The target was the Transport-associated OB type 1 domain-containing protein from Helicobacter.

Target sequence: MNKIEGNLVALDSLLEISRLKVVAGDKVFFVLLLEQSLKDFMQKPLTLSFKENNILVAKKIQGAQNVFKSSILKIEEDTLFMRLSLECKEAKGGKIHALVPKNEELRELKEVDWCVLESEIMVIF

Starting minibinder sequence: MDEVLVYSEGPARKDKDTGEYYALVRQFIRTPDGTIKARPVELIEGATEEEFREKVREFRRRFGSRVAR

In silico complex, binder last:
């Protein structure tokens, strides 16, 4: 589990689906949640939590929110997967981990784009 | 043109006033150069829970993927 501490700074609803804007250091995250009367949590701290296997990684990612550029700190591999350690000062431990299928292109890169889907982020108030 | 990698589903809701079910969905694709692109968000609606679930199932079948994330 990757974890990032941030603050809820904006809240929008679409047909009772809430979209949260969360600021964590230099990063802005968007999260889609079932609406739960979240206005009482405005400006309050929260924790974003997301699984390692729910992260997209590529040289370039376009057209989505929650896309960030990070240096690859470490690559661990087995027969089928690569586990990337990506620099993220806002994350617990100064890094996030992404578990992806083996991809030869990633081995040659110093930096990558990574993306966590807005619907795959858990929020803990 | 390359193939769909994954899809994203937002939380499903039931509209208290109309009783309709809805969710936001999105596709991510990988192009031949290795770039990942997100397609526009789409709204899926159904008048009944079963109609809604079938539409989501169809979206997953046609546009979603078993490609690892």

Every structure and every effect on binding described here came from computer prediction, and none was measured.

We began with R13S and F28E, and once they were in the sequence, predicted affinity was lower. The binder's Arg13 had rested against target Glu16 and Ile17, and its Phe28 against target Leu56, Ala64 and Leu117. The variant could not be placed reliably on the target. A carboxylate is a poor match for that nonpolar patch, although shortening the arginine may also have cost something.

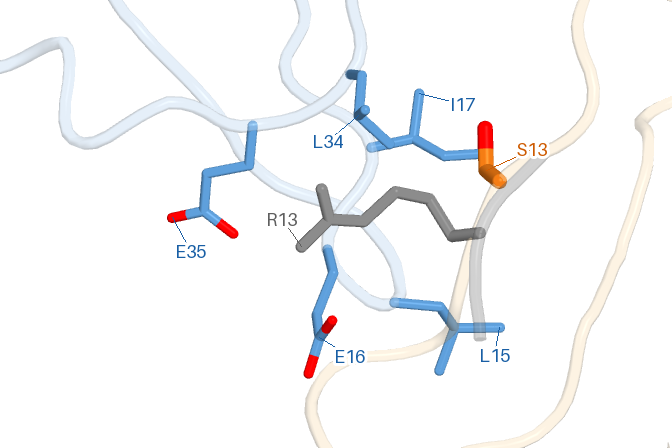
R13S near target Leu15, Glu16 and Ile17, with the variant laid onto the earlier pose, the old side chain in gray, the new one in orange and target residues in blue. These views use one predicted model apiece and draw its polar contacts as dashes; the discussion ignores those that don't recur across predictions.

Swapped into the starting design, P11W and A38V impaired modelled binding. The binder's Pro11 had sat in a loop against target Leu34. Its Ala38 had made a backbone hydrogen bond with target Gln62 while fitting against Gly63 and Ala64. Both replacements added bulk, so crowding was plausible, but no dependable pose emerged to show where.

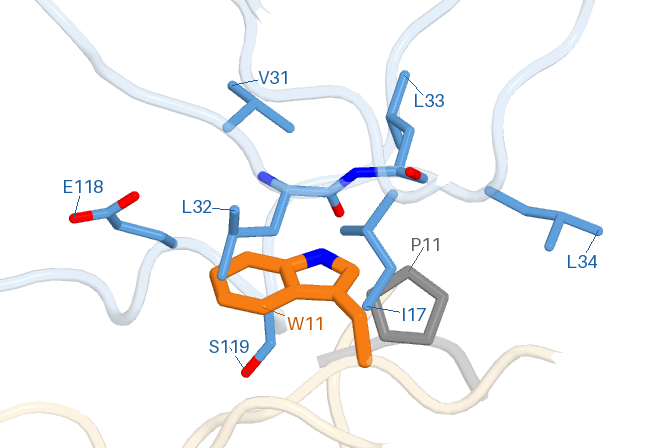
P11W near target Ile17, Leu32 and Leu34, with the variant laid onto the earlier pose.

With Y22F and A38N included, the binder was expected to underperform the starting design. Its Tyr22 had only grazed target Leu15, while asparagine put a larger, polar group where its Ala38 had met target Gly63 and Ala64. Again the pose was uncertain. The two variants together raised the suspicion that position 38 had little spare room.

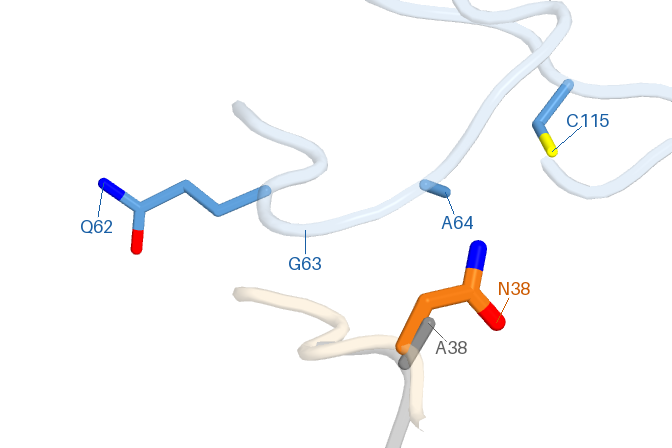
A38N beside target Gln62, Gly63, Ala64 and Cys115.

In terms of predicted binding, F28W made the binder superior to the starting design. Like the phenylalanine, the binder's Trp28 lay against target Leu56, Ala64 and Leu117, but it also reached Cys115, so the larger ring probably covered this hydrophobic patch more fully. The pose shifted too. Binder Ala12 and Phe52 met target Ile17, binder Tyr21 met Leu15, and binder Ala38 drew away from Gly63 and Ala64. This became our working design.

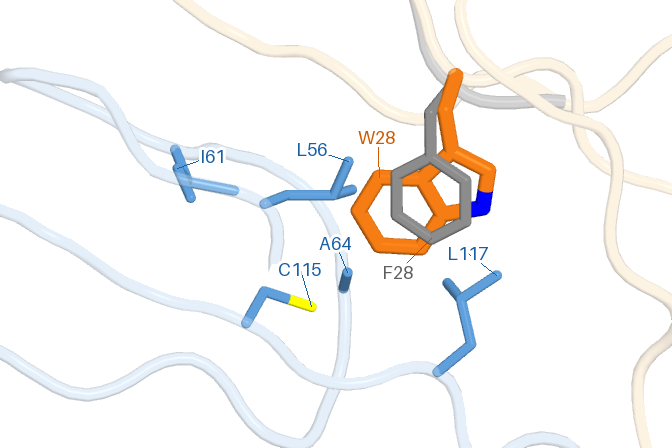
F28W among target Leu56, Ile61, Ala64, Cys115 and Leu117.

What F52Y and R60E produced was much weaker predicted binding. Both positions lay on the binder's helix, Phe52 against target Leu15 and Ile17, and Arg60 against target Leu34. One mutation added a hydroxyl at a greasy contact, and the other shortened a side chain and reversed its charge. Without a trustworthy pose, we could not separate their effects.

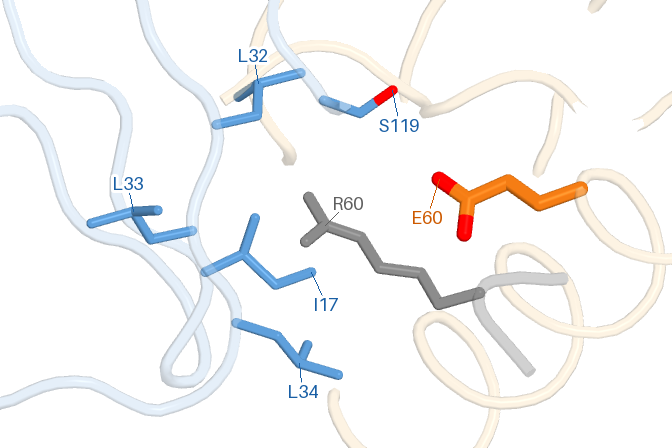
R60E near target Leu32, Leu33 and Leu34, with the variant laid onto the earlier pose.

Once I36V and E49Q were in place, computed affinity was far lower. The binder's Ile36, on its fourth strand, had made backbone hydrogen bonds with target Lys60 and Gln62 while its side chain nestled against Leu56, Ala58 and Ile61. Valine, one carbon smaller, may have underfilled that space. But the binder's Glu49, which had touched target Leu15, lost its charge at the same time, and the variant found no convincing pose.

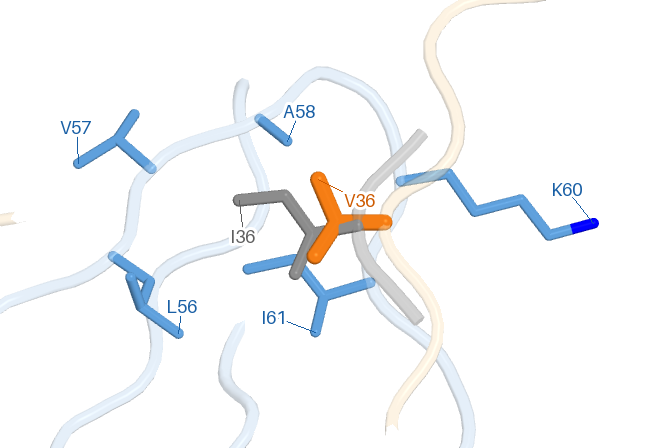
I36V beside target Leu56, Val57, Ala58, Lys60 and Ile61.

Introduced into the working design, T48D boosted predicted binding. Neither threonine nor aspartate at this binder loop position made steady contact with the target. Elsewhere, binder Thr35 and Lys37 slipped away from target Gln62, and binder Phe52 from Ile17, so the contacts did not explain the gain. Aspartate often caps the start of a helix, and one began just after this position, but that was only a guess at the cause. We kept T48D.

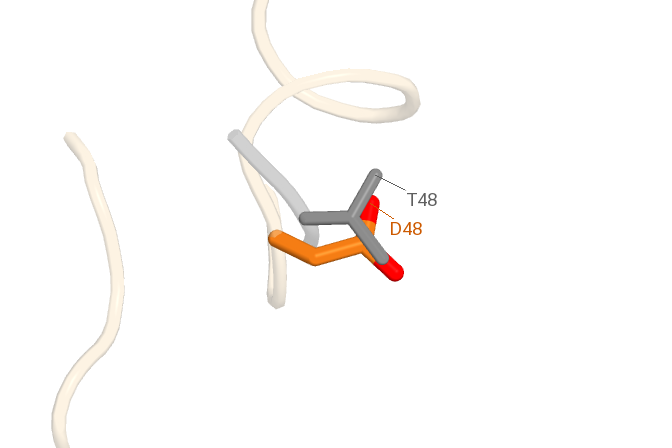
T48D, with no target residue close enough to be drawn.

Carrying E9F and P11Q, the binder was expected to outbind the working design. Its Glu9 had just brushed target Leu32, whereas Phe9 settled against Leu34. Its Pro11 had leaned on target Arg19 and Leu32, whereas Gln11 stayed against Arg19 and hydrogen-bonded to both Asp12 and Arg19. Meanwhile, binder Arg13 lost a salt bridge to target Asp12 but also escaped the like charge of Arg19. Each new side chain seemed suited to its neighbors, nonpolar in one case and polar in the other, and we carried both forward without knowing which mattered more.

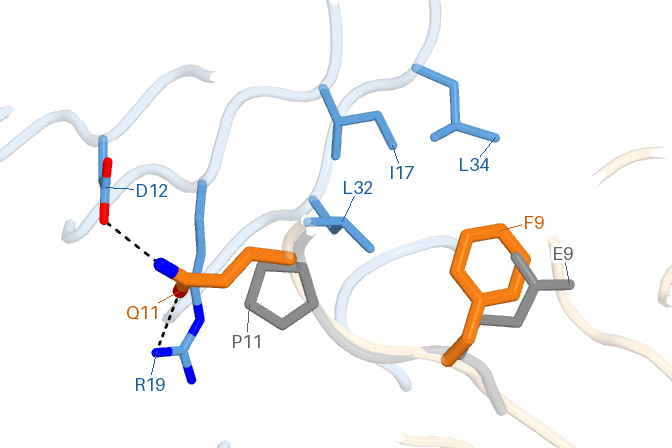
P11Q and E9F with target Asp12, Ile17, Arg19, Leu32 and Leu34.

As far as modelled binding went, V6W and Y21M left the binder far inferior to the working design. Its Val6 had touched target Leu117, in the patch already occupied by binder Trp28, and its Tyr21 had lain against target Leu15. A second tryptophan may have crowded the patch, or flexible methionine may have been a poor substitute for a flat ring. The pose was too uncertain to tell.

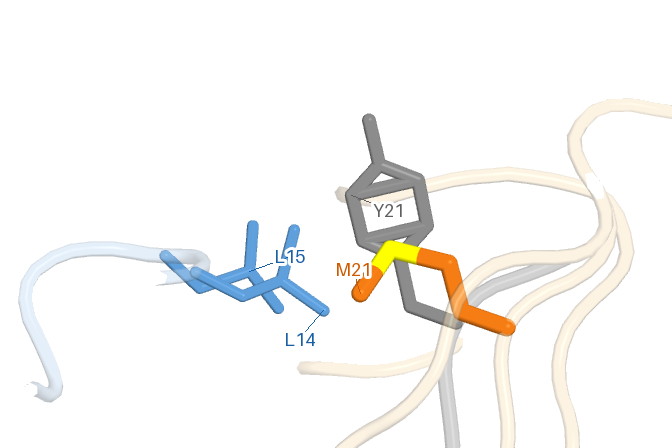
Y21M beside target Leu14 and Leu15.

F9M with F52V produced much weaker computed binding. These mutations removed the binder's aromatic rings from target Leu34 and Leu15, respectively, and no reliable complex was found. Both replacements were still hydrophobic, which suggested that size or shape mattered at one or both sites, whether for touching the target or for supporting the binder's own fold.

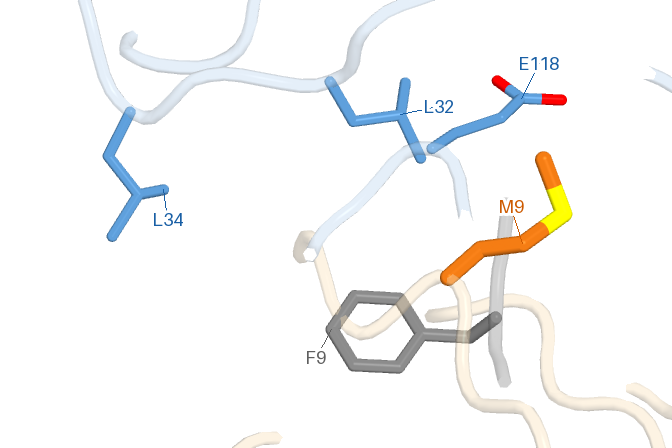
F9M near target Leu32, Leu34 and Glu118.

With A38G and F52Q in the sequence, predicted affinity fell sharply. The binder's Gly38 kept the backbone hydrogen bond to target Gln62, but its Gln52 hardly reached Leu15, where the phenylalanine had packed. Binder Trp28 also lost target Cys115 and binder Arg13 moved near the like charge of Arg19, while binder Ala12 traded Leu14 for Leu15. Losing the ring was a plausible cause, though glycine could also have loosened the strand.

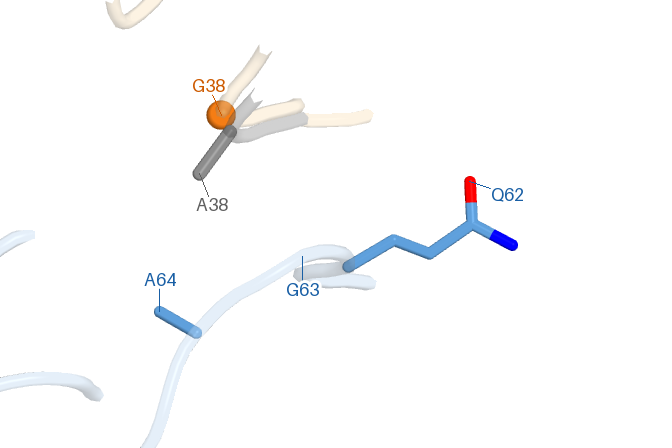
A38G beside target Gln62, Gly63 and Ala64.

Swapped into the working design, Q11Y and R13Y impaired predicted binding. The binder's Tyr11 spread across target Asp12, Ser13, Ile17, Arg19 and Leu32 and hydrogen-bonded to the backbone of Ser13 and Leu14, but the glutamine's bonds to Asp12 and Arg19 were gone. Binder Tyr13, like the arginine before it, only skimmed target Leu14, and binder Ala12 lost its hold there. Touching more surface had not been enough, perhaps because the glutamine's particular bonds were worth more.

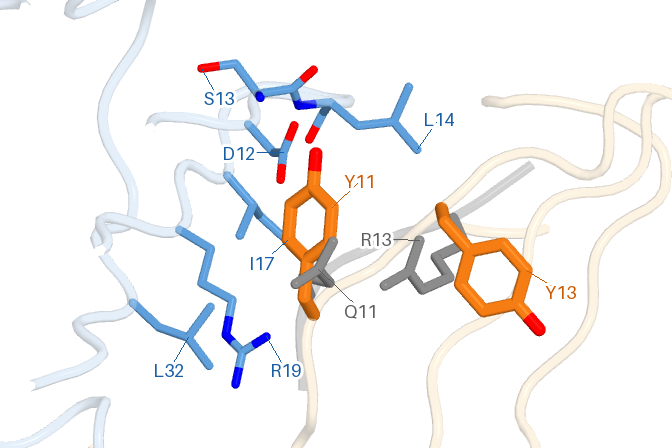
Q11Y and R13Y with target Asp12, Ser13, Leu14, Ile17, Arg19 and Leu32.

As long as G10S and K37I were included, the binder was predicted to outbind the working design. Binder position 10 only grazed target Leu32 before and after, and position 37 did the same at Gln62. Farther off, binder Arg53 gained a hydrogen bond to the backbone of target Leu15, while binder Ala12 eased off Leu14. The benefit may have been indirect, since serine restricts a loop more than glycine does and isoleucine favors strands. Both mutations joined the working design.

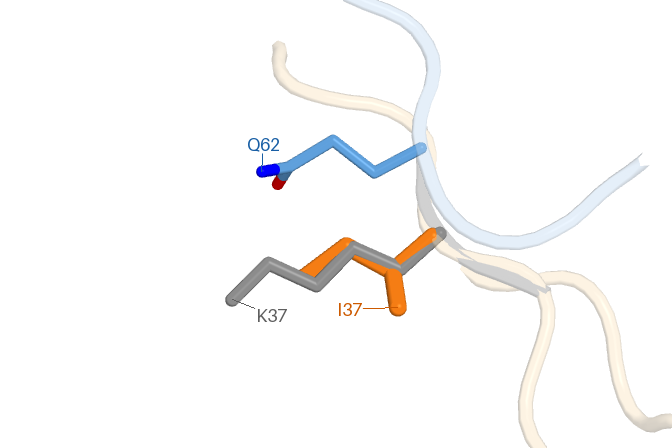
K37I beside target Gln62.

For binding the target, Y21E and I36F presumably made the binder far inferior to the working design. Glutamate placed a charge where the binder's Tyr21 had covered target Leu14 and Leu15. Phenylalanine placed a rigid ring where its Ile36 had fitted against target Ala58 and Ile61, right beside the backbone pairing with Lys60 and Gln62. Either could have been disruptive, and the variant had no well-defined pose.

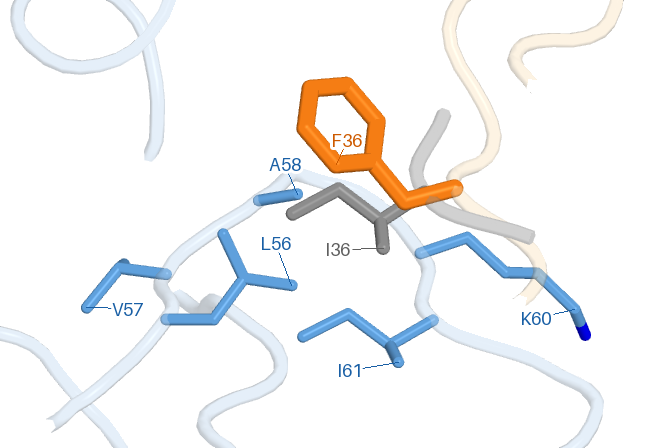
I36F beside target Leu56, Val57, Ala58, Lys60 and Ile61.

What R53K produced was essentially unaltered predicted binding. The binder's Arg53 had hydrogen-bonded to the backbone of target Leu15, and Lys53 instead formed a salt bridge with neighboring Glu16. One polar interaction apparently made up for the other, as might be expected of two long, positive side chains. The working design kept its arginine.

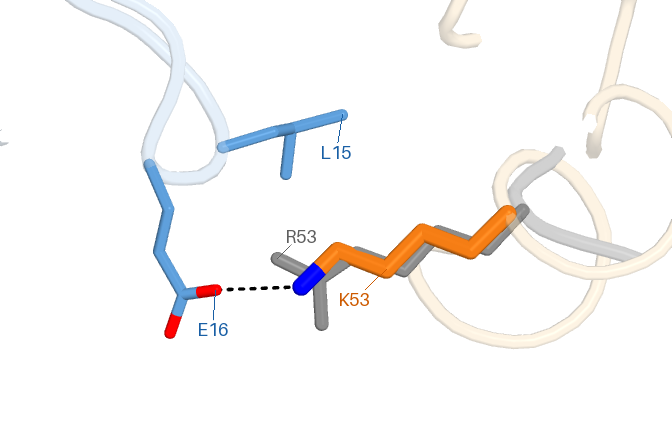
R53K beside target Leu15 and Glu16.

Once A12G and Y21A were in the sequence, modelled affinity was far lower. The binder's Ala21 made no steady contact where tyrosine had covered target Leu14 and Leu15, and its position 12 drifted from the edge of those leucines toward Glu16, Ile17 and Leu34. In the shifted pose, binder Arg13 and Tyr22 found new contacts around that target loop, but binder Gln11 lost its bonds to Asp12 and Arg19, and binder Val6 left Leu117. The tyrosine may have been holding the binder in register, although a more flexible loop could have contributed.

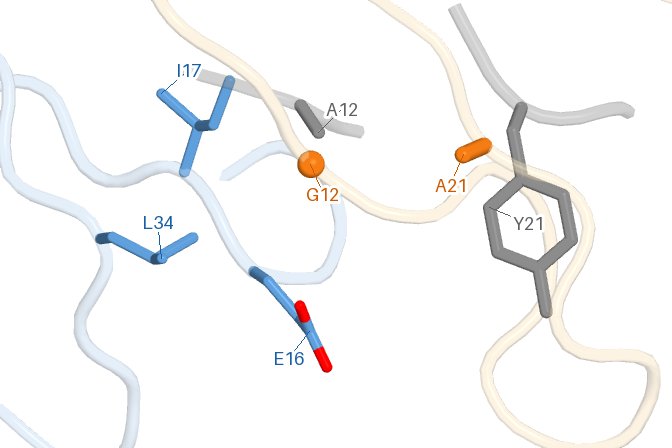
A12G and Y21A with target Glu16, Ile17 and Leu34, the old binder laid onto the new pose.

Placed in the working design, A12Y and I37A impaired computed binding. The binder's Tyr12 packed against target Ile17 and Leu32, where alanine had only brushed Leu14 and Leu15, and position 37 remained marginal at target Gln62. Binder Thr35 gained contact with Gln62, and binder Arg69 a salt bridge with target Glu120. However, binder Gln11 again lost its bonds to Asp12 and Arg19. The new ring may have displaced it, or alanine may have supported the strand less well.

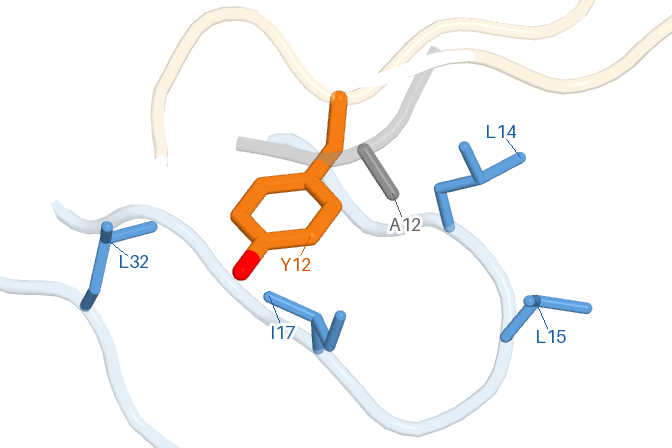
A12Y among target Leu14, Leu15, Ile17 and Leu32.

With Y21F, the binder was expected to underperform the working design. Its Phe21 still lay on target Leu14 and Leu15, and its Arg69 even gained a hydrogen bond to the backbone of target Ile121, so the contacts offered no explanation. Because this mutation stood alone, it did suggest that the tyrosine's hydroxyl mattered, possibly within the binder itself. We kept Tyr21.

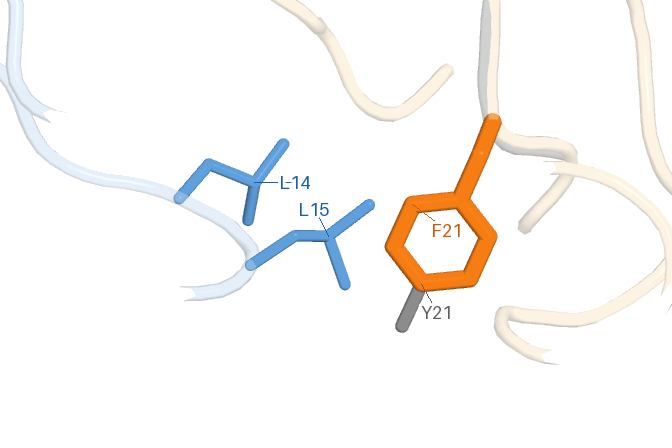
Y21F beside target Leu14 and Leu15.

The best design overall therefore carried E9F, G10S, P11Q, F28W, K37I and T48D. It had a confidently modelled interface and was predicted to bind far better than the starting design.

Final sequence: MDEVLVYSFSQARKDKDTGEYYALVRQWIRTPDGTIIARPVELIEGADEEEFREKVREFRRRFGSRVAR

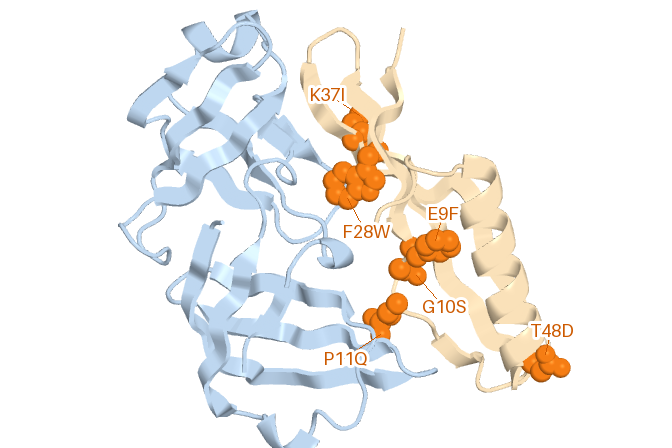
The whole final complex, with the target in pale blue, the binder in pale orange and the side chains that differ from the start as orange spheres.

So what did this target want? The predictions favored a binder strand pairing with the backbone of target Lys60 and Gln62, with isoleucine at binder position 36 against Ala58 and Ile61, and a small alanine at 38 beside Gly63. They favored a large aromatic side chain at binder position 28, where tryptophan covered target Leu56, Ala64, Cys115 and Leu117, with Val6 alongside.

Around target Leu14 and Leu15, they favored the binder's Tyr21, hydroxyl included, and Phe52, with Glu49 nearby and either arginine or lysine at 53. At target Asp12 and Arg19, they favored a hydrogen-bonding glutamine at binder position 11. Binder Phe9, Ser10, Ile37 and Asp48 came with predicted gains but made no firm contact in the final complex, so their roles were less clear.

The predictions argued against putting charge on the nonpolar patches, removing the rings at binder positions 21 and 52, resizing 36 or 38, and adding bulk at 11 or 12 at the expense of the bonds to target Asp12 and Arg19. Most of those warnings came from paired mutations, so the evidence on individual side chains was firmest for Trp28, Asp48 and Tyr21, and for the tolerance at position 53.